Designing a nanobody against a Eubacteriales nucleotide kinase

The target is a nucleotide kinase from Eubacteriales, possibly a single domain of it. The site is built mostly from loops and mixes charged and hydrophobic side chains.

Target sequence: MRHIFLTGSVQCGKSTVITRVLEAWSGAVGGFRTGFGPDRACPERLLYLWSAAEPACYDSDHAVVKFFNGCAPEAIPGRFDALGTAYLTGTPTLWVMDECGRLERDALTFQQAILEKLEGDTPVLGVVREGFPGWTKTIADHPNVELITVTEGNRDALPERILEKLRAN

Starting nanobody: QWQLVESGGGLVQAGGSLRLSCTASGFTFSTYDMGWYRQTAGNEREWVAFINTEGHTFYADSVKGRFTISRDNAKNTVYLQMNSLKPEDTAVYYCAAVKVIGYEPKNYWGQGTPVTVSS

Numbering runs sequentially along each chain, not by an antibody scheme. The site includes the target's Pro38 to Pro43 loop and Arg45, along with Val10, Gln11, Phe36, Phe67, Leu103 and Arg129. All structures and outcomes here are computed predictions, not laboratory measurements. Each trial is compared with the parent sequence, the best design up to that point.

Q: Trial 1 makes the replacements F58W/K99Y, in CDR2 and CDR3. What happens?

A: The prediction is essentially unchanged, and the starting design stays. Binder Trp58 keeps phenylalanine's contact with target Tyr58 but loses Pro38, while binder Tyr99 rests against target Gln11, which lysine only grazed. A hydrogen bond from binder Asn107 to the target backbone disappears, as does a close approach of two negative charges. These effects may cancel.

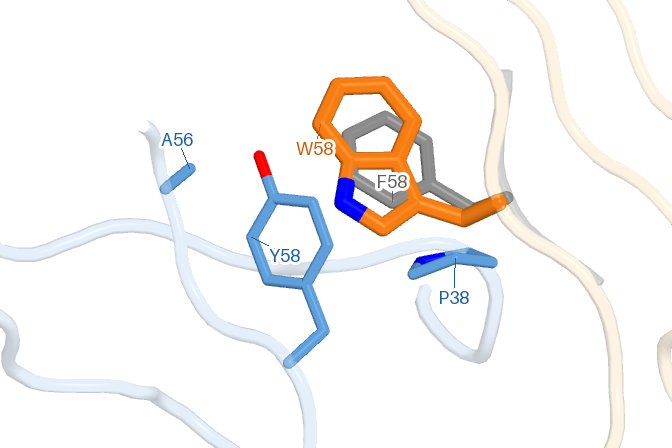
F58W near target Pro38, Ala56 and Tyr58, with the old side chain gray, the new one orange and target residues blue. Each close-up shows one of several predicted models, with close polar atoms joined by dashes; only those that persist from model to model count as bonds in the text.

Q: What does P105L, in CDR3, do in trial 2?

A: It brings a large predicted gain and is carried forward in the parent sequence. Proline touched target Arg45, whereas leucine reaches both Arg45 and Ala41. The nanobody shifts: its Tyr37 lets go of the target loop, its Trp47 gains target Cys42 and Pro43, and its Asp33 gains target Ala41. Leucine's longer hydrophobic side chain and freer backbone probably let the loop seat better.

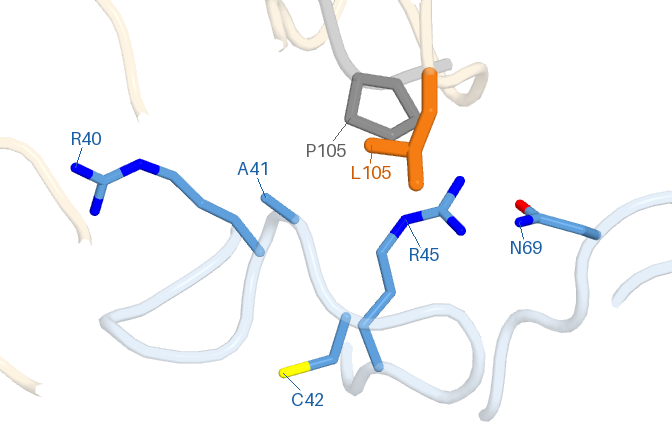
P105L among target Arg40, Ala41, Cys42 and Arg45.

Q: Trial 3 combines CDR1 and CDR2 replacements as D33S/F58Y. How does it fare?

A: The result is a predicted loss. Binder Asp33 formed a salt bridge with target Arg40, but in the variant's different pose, serine merely brushes Cys42 and Pro43. Binder Tyr58 meets target Ala41 in place of phenylalanine's Pro38, Asp39 and Cys42. The missing charge is a plausible cause, though either replacement could contribute.

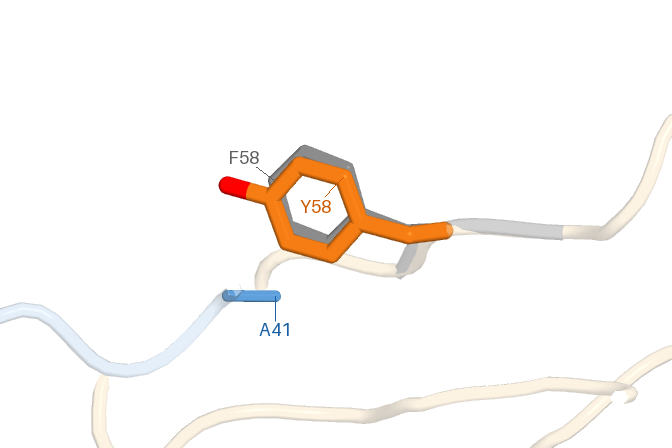
F58Y beside target Ala41, with the old binder laid onto the new pose.

Q: What follows from D33S/T53S in trial 4?

A: A large loss is predicted. Binder Ser33 only skims target Ala41, and Ser53 in CDR2 fails to keep threonine's hydrogen bond to target Arg40. The salt bridges from binder Asp33 and Glu54 to that arginine both vanish. Together, the replacements seem to dismantle a polar network around its positive charge.

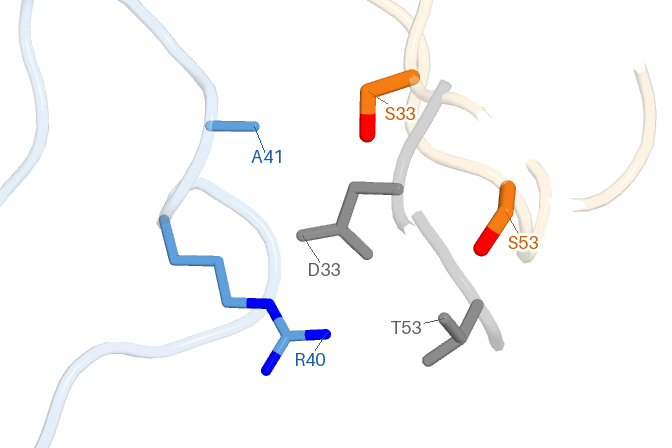
D33S/T53S with target Arg40 and Ala41.

Q: Trial 5 changes two aromatic residues with F50W/Y103K. What is the effect?

A: This is a large predicted loss, and the variant cannot be placed reliably. In the parent sequence, Phe50 of CDR2 touches target Ala41, and Tyr103 of CDR3 nestles among target Phe36, Phe67, Leu103 and Arg129. Lysine probably suits that oily, arginine-bordered pocket poorly, but tryptophan might also crowd the loop.

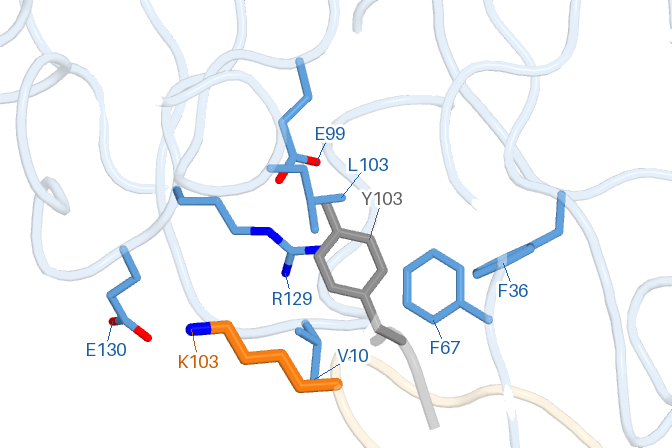
Y103K laid onto the parent pose, near target Phe36, Phe67, Leu103 and Arg129.

Q: How does the design respond to I101M/G102R, both in CDR3, in trial 6?

A: It suffers a large predicted loss. Binder Ile101 lay against target Gln11, and Gly102 lightly touched target Val10 and Phe36. No dependable arrangement emerges for the variant, so its contacts are unknown, and this trial cannot separate the two replacements.

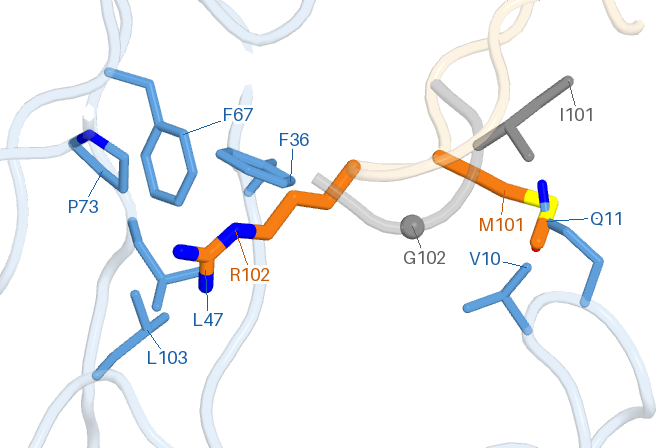
I101M/G102R laid onto the parent pose, near target Val10, Gln11 and Phe36.

Q: Trial 7 makes D33G alone. What comes of it?

A: A large predicted loss follows. Glycine gives up aspartate's salt bridge to target Arg40 and its contact with Ala41. The pose shifts, and binder Thr53 and Glu54 also lose their bonds to the arginine. This suggests that Asp33 holds Arg40 where the CDR2 side chains can reach it.

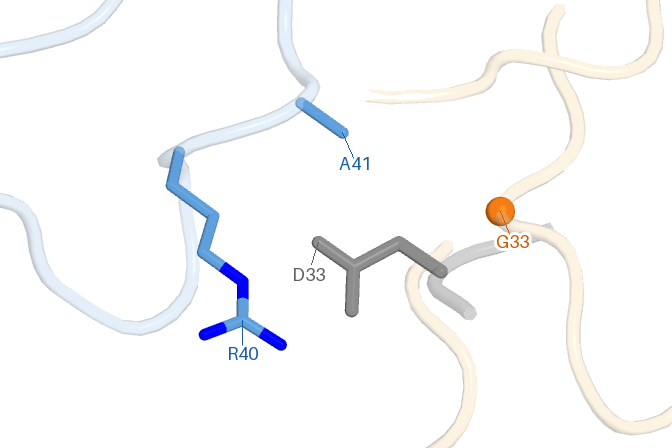
D33G beside target Arg40 and Ala41.

Q: What about F58R, in trial 8?

A: The predicted loss is large, with no trustworthy placement of the nanobody. Binder Phe58 covered target Pro38, Asp39 and Cys42. Arginine could in principle pair with that aspartate, but a flexible, charged chain is probably a poor substitute for a flat nonpolar ring on this surface.

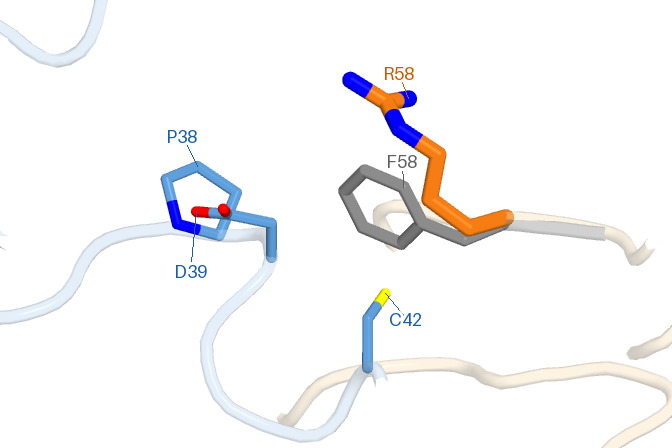
F58R laid onto the parent pose, with target Pro38, Asp39 and Cys42.

Q: Trial 9 puts a ring into CDR3 with V100Y. How does it compare?

A: It gives a predicted loss. Tyrosine keeps valine's backbone hydrogen bond to target Gln11 and its contact with Arg40, but no longer meets Phe36. Binder Tyr103 picks up target Leu47, apparently without compensating. Compact valine may simply fit this space better.

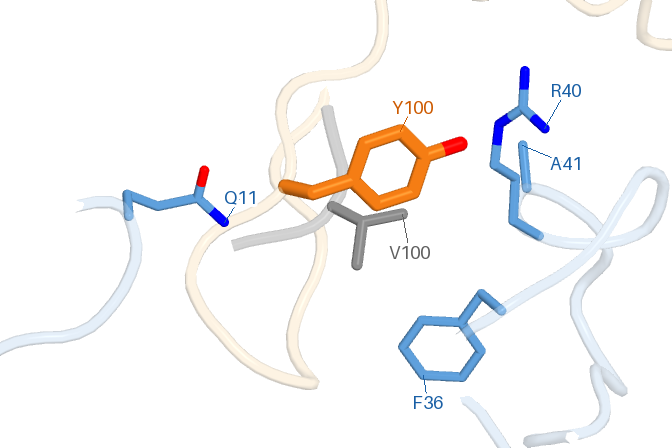
V100Y with target Gln11, Phe36, Arg40 and Ala41.

Q: Where does D33Y/H56E take the design in trial 10?

A: It leads to a large predicted loss. Binder Tyr33 lies against target Arg40 and Ala41 but cannot form a salt bridge, and binder Thr53 and Glu54 again lose their bonds to Arg40. In CDR2, Glu56 touches target Pro38 as histidine did. The contacts point toward position 33, although the glutamate's share is unknown.

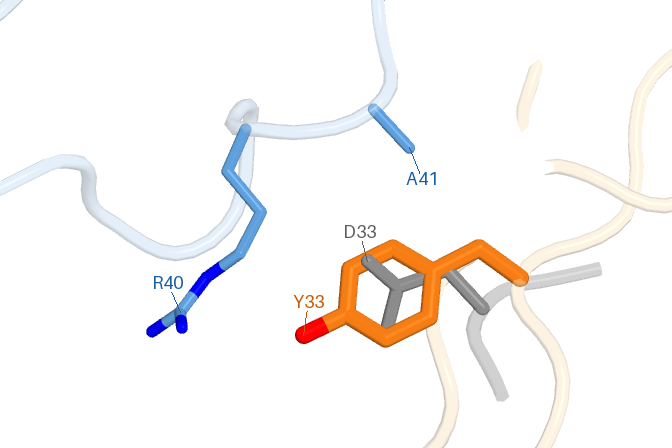
D33Y next to target Arg40 and Ala41.

Q: Trial 11 introduces F58P. What is the outcome?

A: The prediction shows a large loss. Of phenylalanine's contacts with target Pro38, Asp39 and Cys42, proline retains only Cys42. New CDR3 contacts with target Val10 and Leu47 do not make up the difference. Proline likely covers too little of the loop and may also distort the binder's backbone.

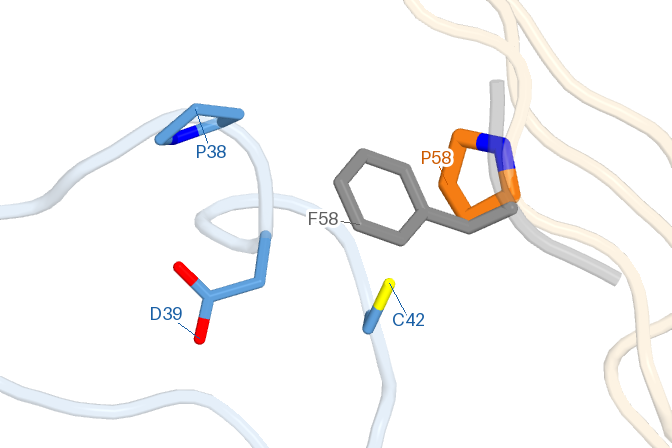
F58P with target Pro38, Asp39 and Cys42.

Q: What does G102R do by itself in trial 12?

A: It produces a large predicted loss, and the pose becomes uncertain. This replacement is therefore enough to account for trial 6. Glycine's faint contact with target Val10 and Phe36 explains little, but the position may lack room for arginine or need a backbone shape that glycine adopts easily.

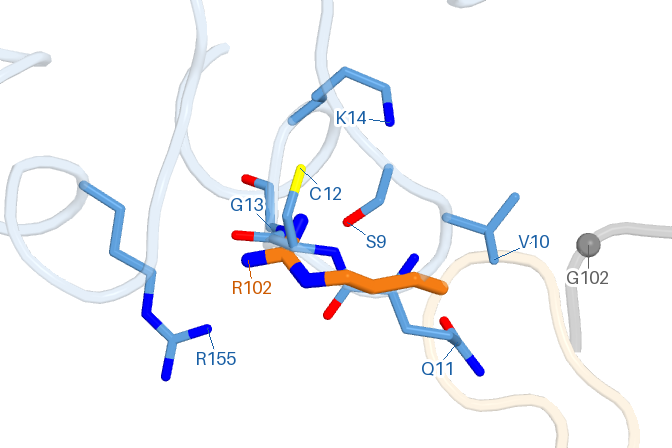
G102R laid onto the parent pose, near target Val10, Gln11, Lys14 and Arg155.

Q: Trial 13 revisits position 105 with L105Y. How does that turn out?

A: Tyrosine causes a large predicted loss. Leucine fitted against target Ala41 and Arg45, while the variant finds no convincing position. Since leucine outperforms both proline and tyrosine, the spot seems to suit a medium aliphatic side chain.

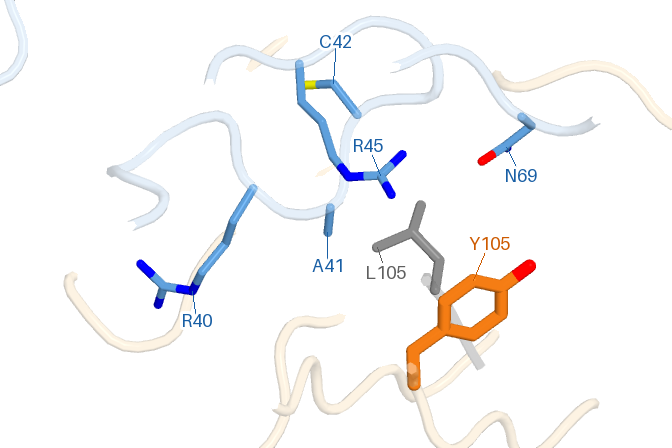
L105Y laid onto the parent pose, near target Arg40, Ala41 and Arg45.

Q: And D33Y/L105W, in trial 14?

A: The pair yields a large predicted loss, with a pose too uncertain to read. It removes the charge that paired with target Arg40 and puts a bulky ring where leucine met target Ala41 and Arg45. Earlier trials make both replacements suspect.

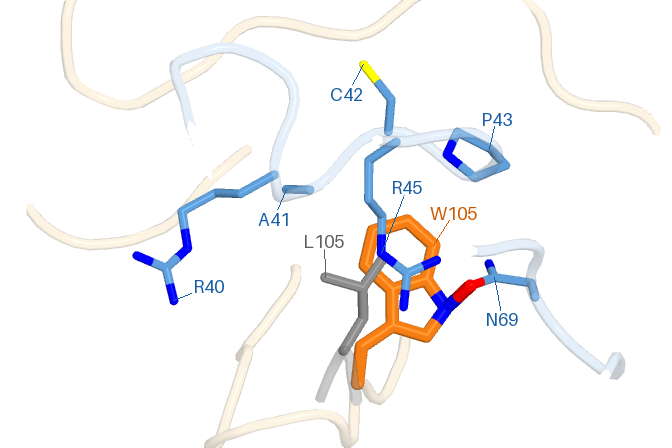
L105W among target Arg40, Ala41, Pro43 and Arg45.

Q: Trial 15 makes N52A in CDR2. What results?

A: A large loss is predicted here. Asparagine made a hydrogen bond to the backbone of target Pro38, and alanine has no lasting contact. The nanobody shifts, with its Trp47 leaving target Cys42 and Pro43 for Pro38 and its Asp33 leaving target Ala41. This partly reverses the rearrangement of trial 2, suggesting that the hydrogen bond keeps the loop aligned.

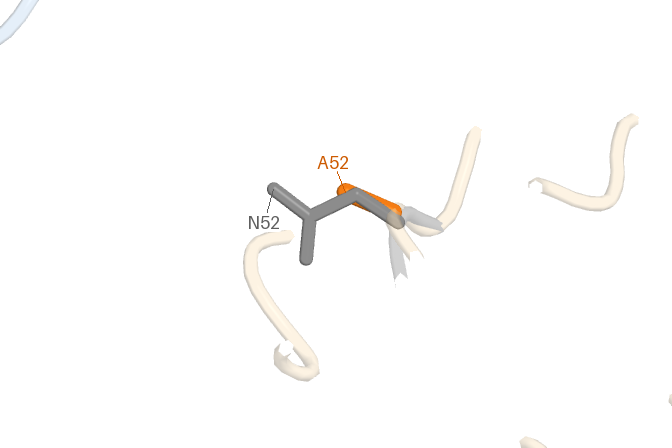
N52A, with the old binder laid onto the new pose.

Q: How does N52S fare at the same position in trial 16?

A: It is a predicted loss, though smaller than alanine's. Serine touches target Pro38 without making the hydrogen bond, and binder Trp47 loses target Cys42. Serine is polar but probably too short to do the amide's job.

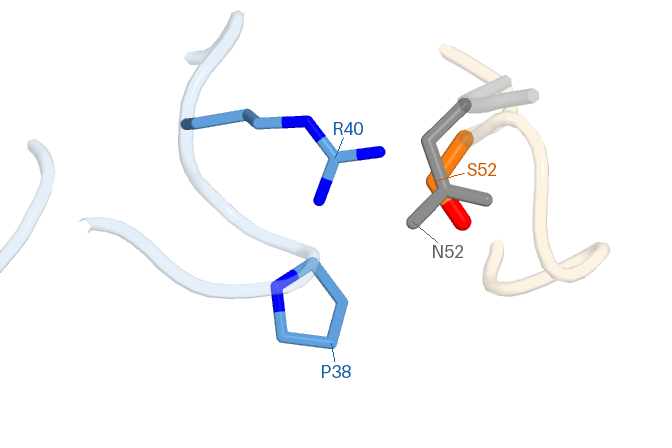
N52S near target Pro38 and Arg40.

Q: Trial 17 places leucines in CDR2 and CDR3 with F50L/I101L. What happens?

A: The pair earns a predicted gain, and both replacements are kept. Binder Leu50 retains phenylalanine's contact with target Ala41 and adds Cys42. Binder Leu101 only grazes target Val10 and Gln11, where isoleucine rested against Gln11, and binder Val100 loses target Phe36. A closer fit at position 50 is plausible, but neither replacement is tested alone.

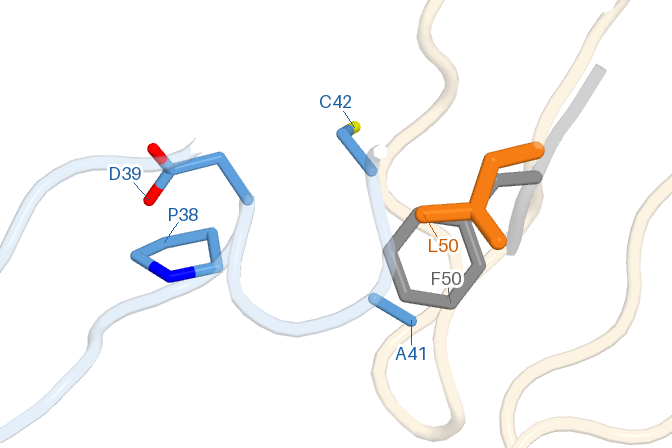
F50L with target Pro38, Asp39, Ala41 and Cys42.

The best design overall is F50L/I101L/P105L, a large predicted gain over the start, with a confidently modelled interface.

Final sequence: QWQLVESGGGLVQAGGSLRLSCTASGFTFSTYDMGWYRQTAGNEREWVALINTEGHTFYADSVKGRFTISRDNAKNTVYLQMNSLKPEDTAVYYCAAVKVLGYELKNYWGQGTPVTVSS

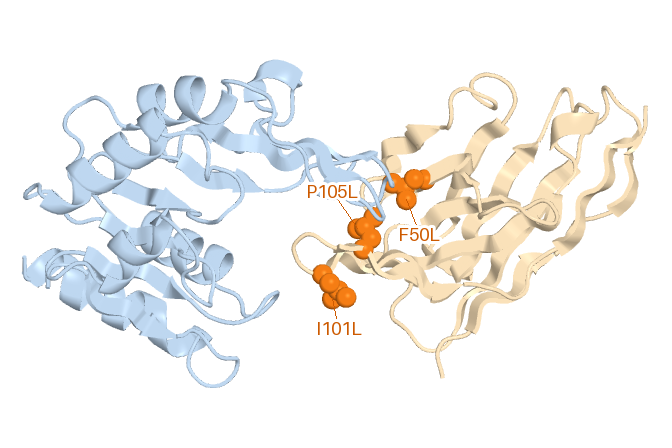
The whole final complex, with the target pale blue, the binder pale orange and the F50L/I101L/P105L side chains as orange spheres.

The predictions favor a binder that surrounds target Arg40 with polar partners: negative charges at Asp33 and Glu54, and a hydroxyl at Thr53. Every variant lacking Asp33 fares worse. Binder Asn52 adds a hydrogen bond to the target's Pro38 backbone that neither alanine nor serine reproduces.

Around this network, the predictions favor hydrophobic side chains of matching size. Binder Leu105 meets target Ala41 and Arg45, while binder Trp47, Leu50 and Phe58 cover the target loop. In CDR3, the preferred pattern is compact Val100, glycine at 102, and Tyr103 against target Phe36, Phe67 and Leu103, although the case for that tyrosine rests on its contacts and one paired trial. The changes to avoid are removing the acid at 33, shortening Asn52, putting arginine or proline at 58, putting arginine at 102, and adding large aromatic rings at 100 or 105.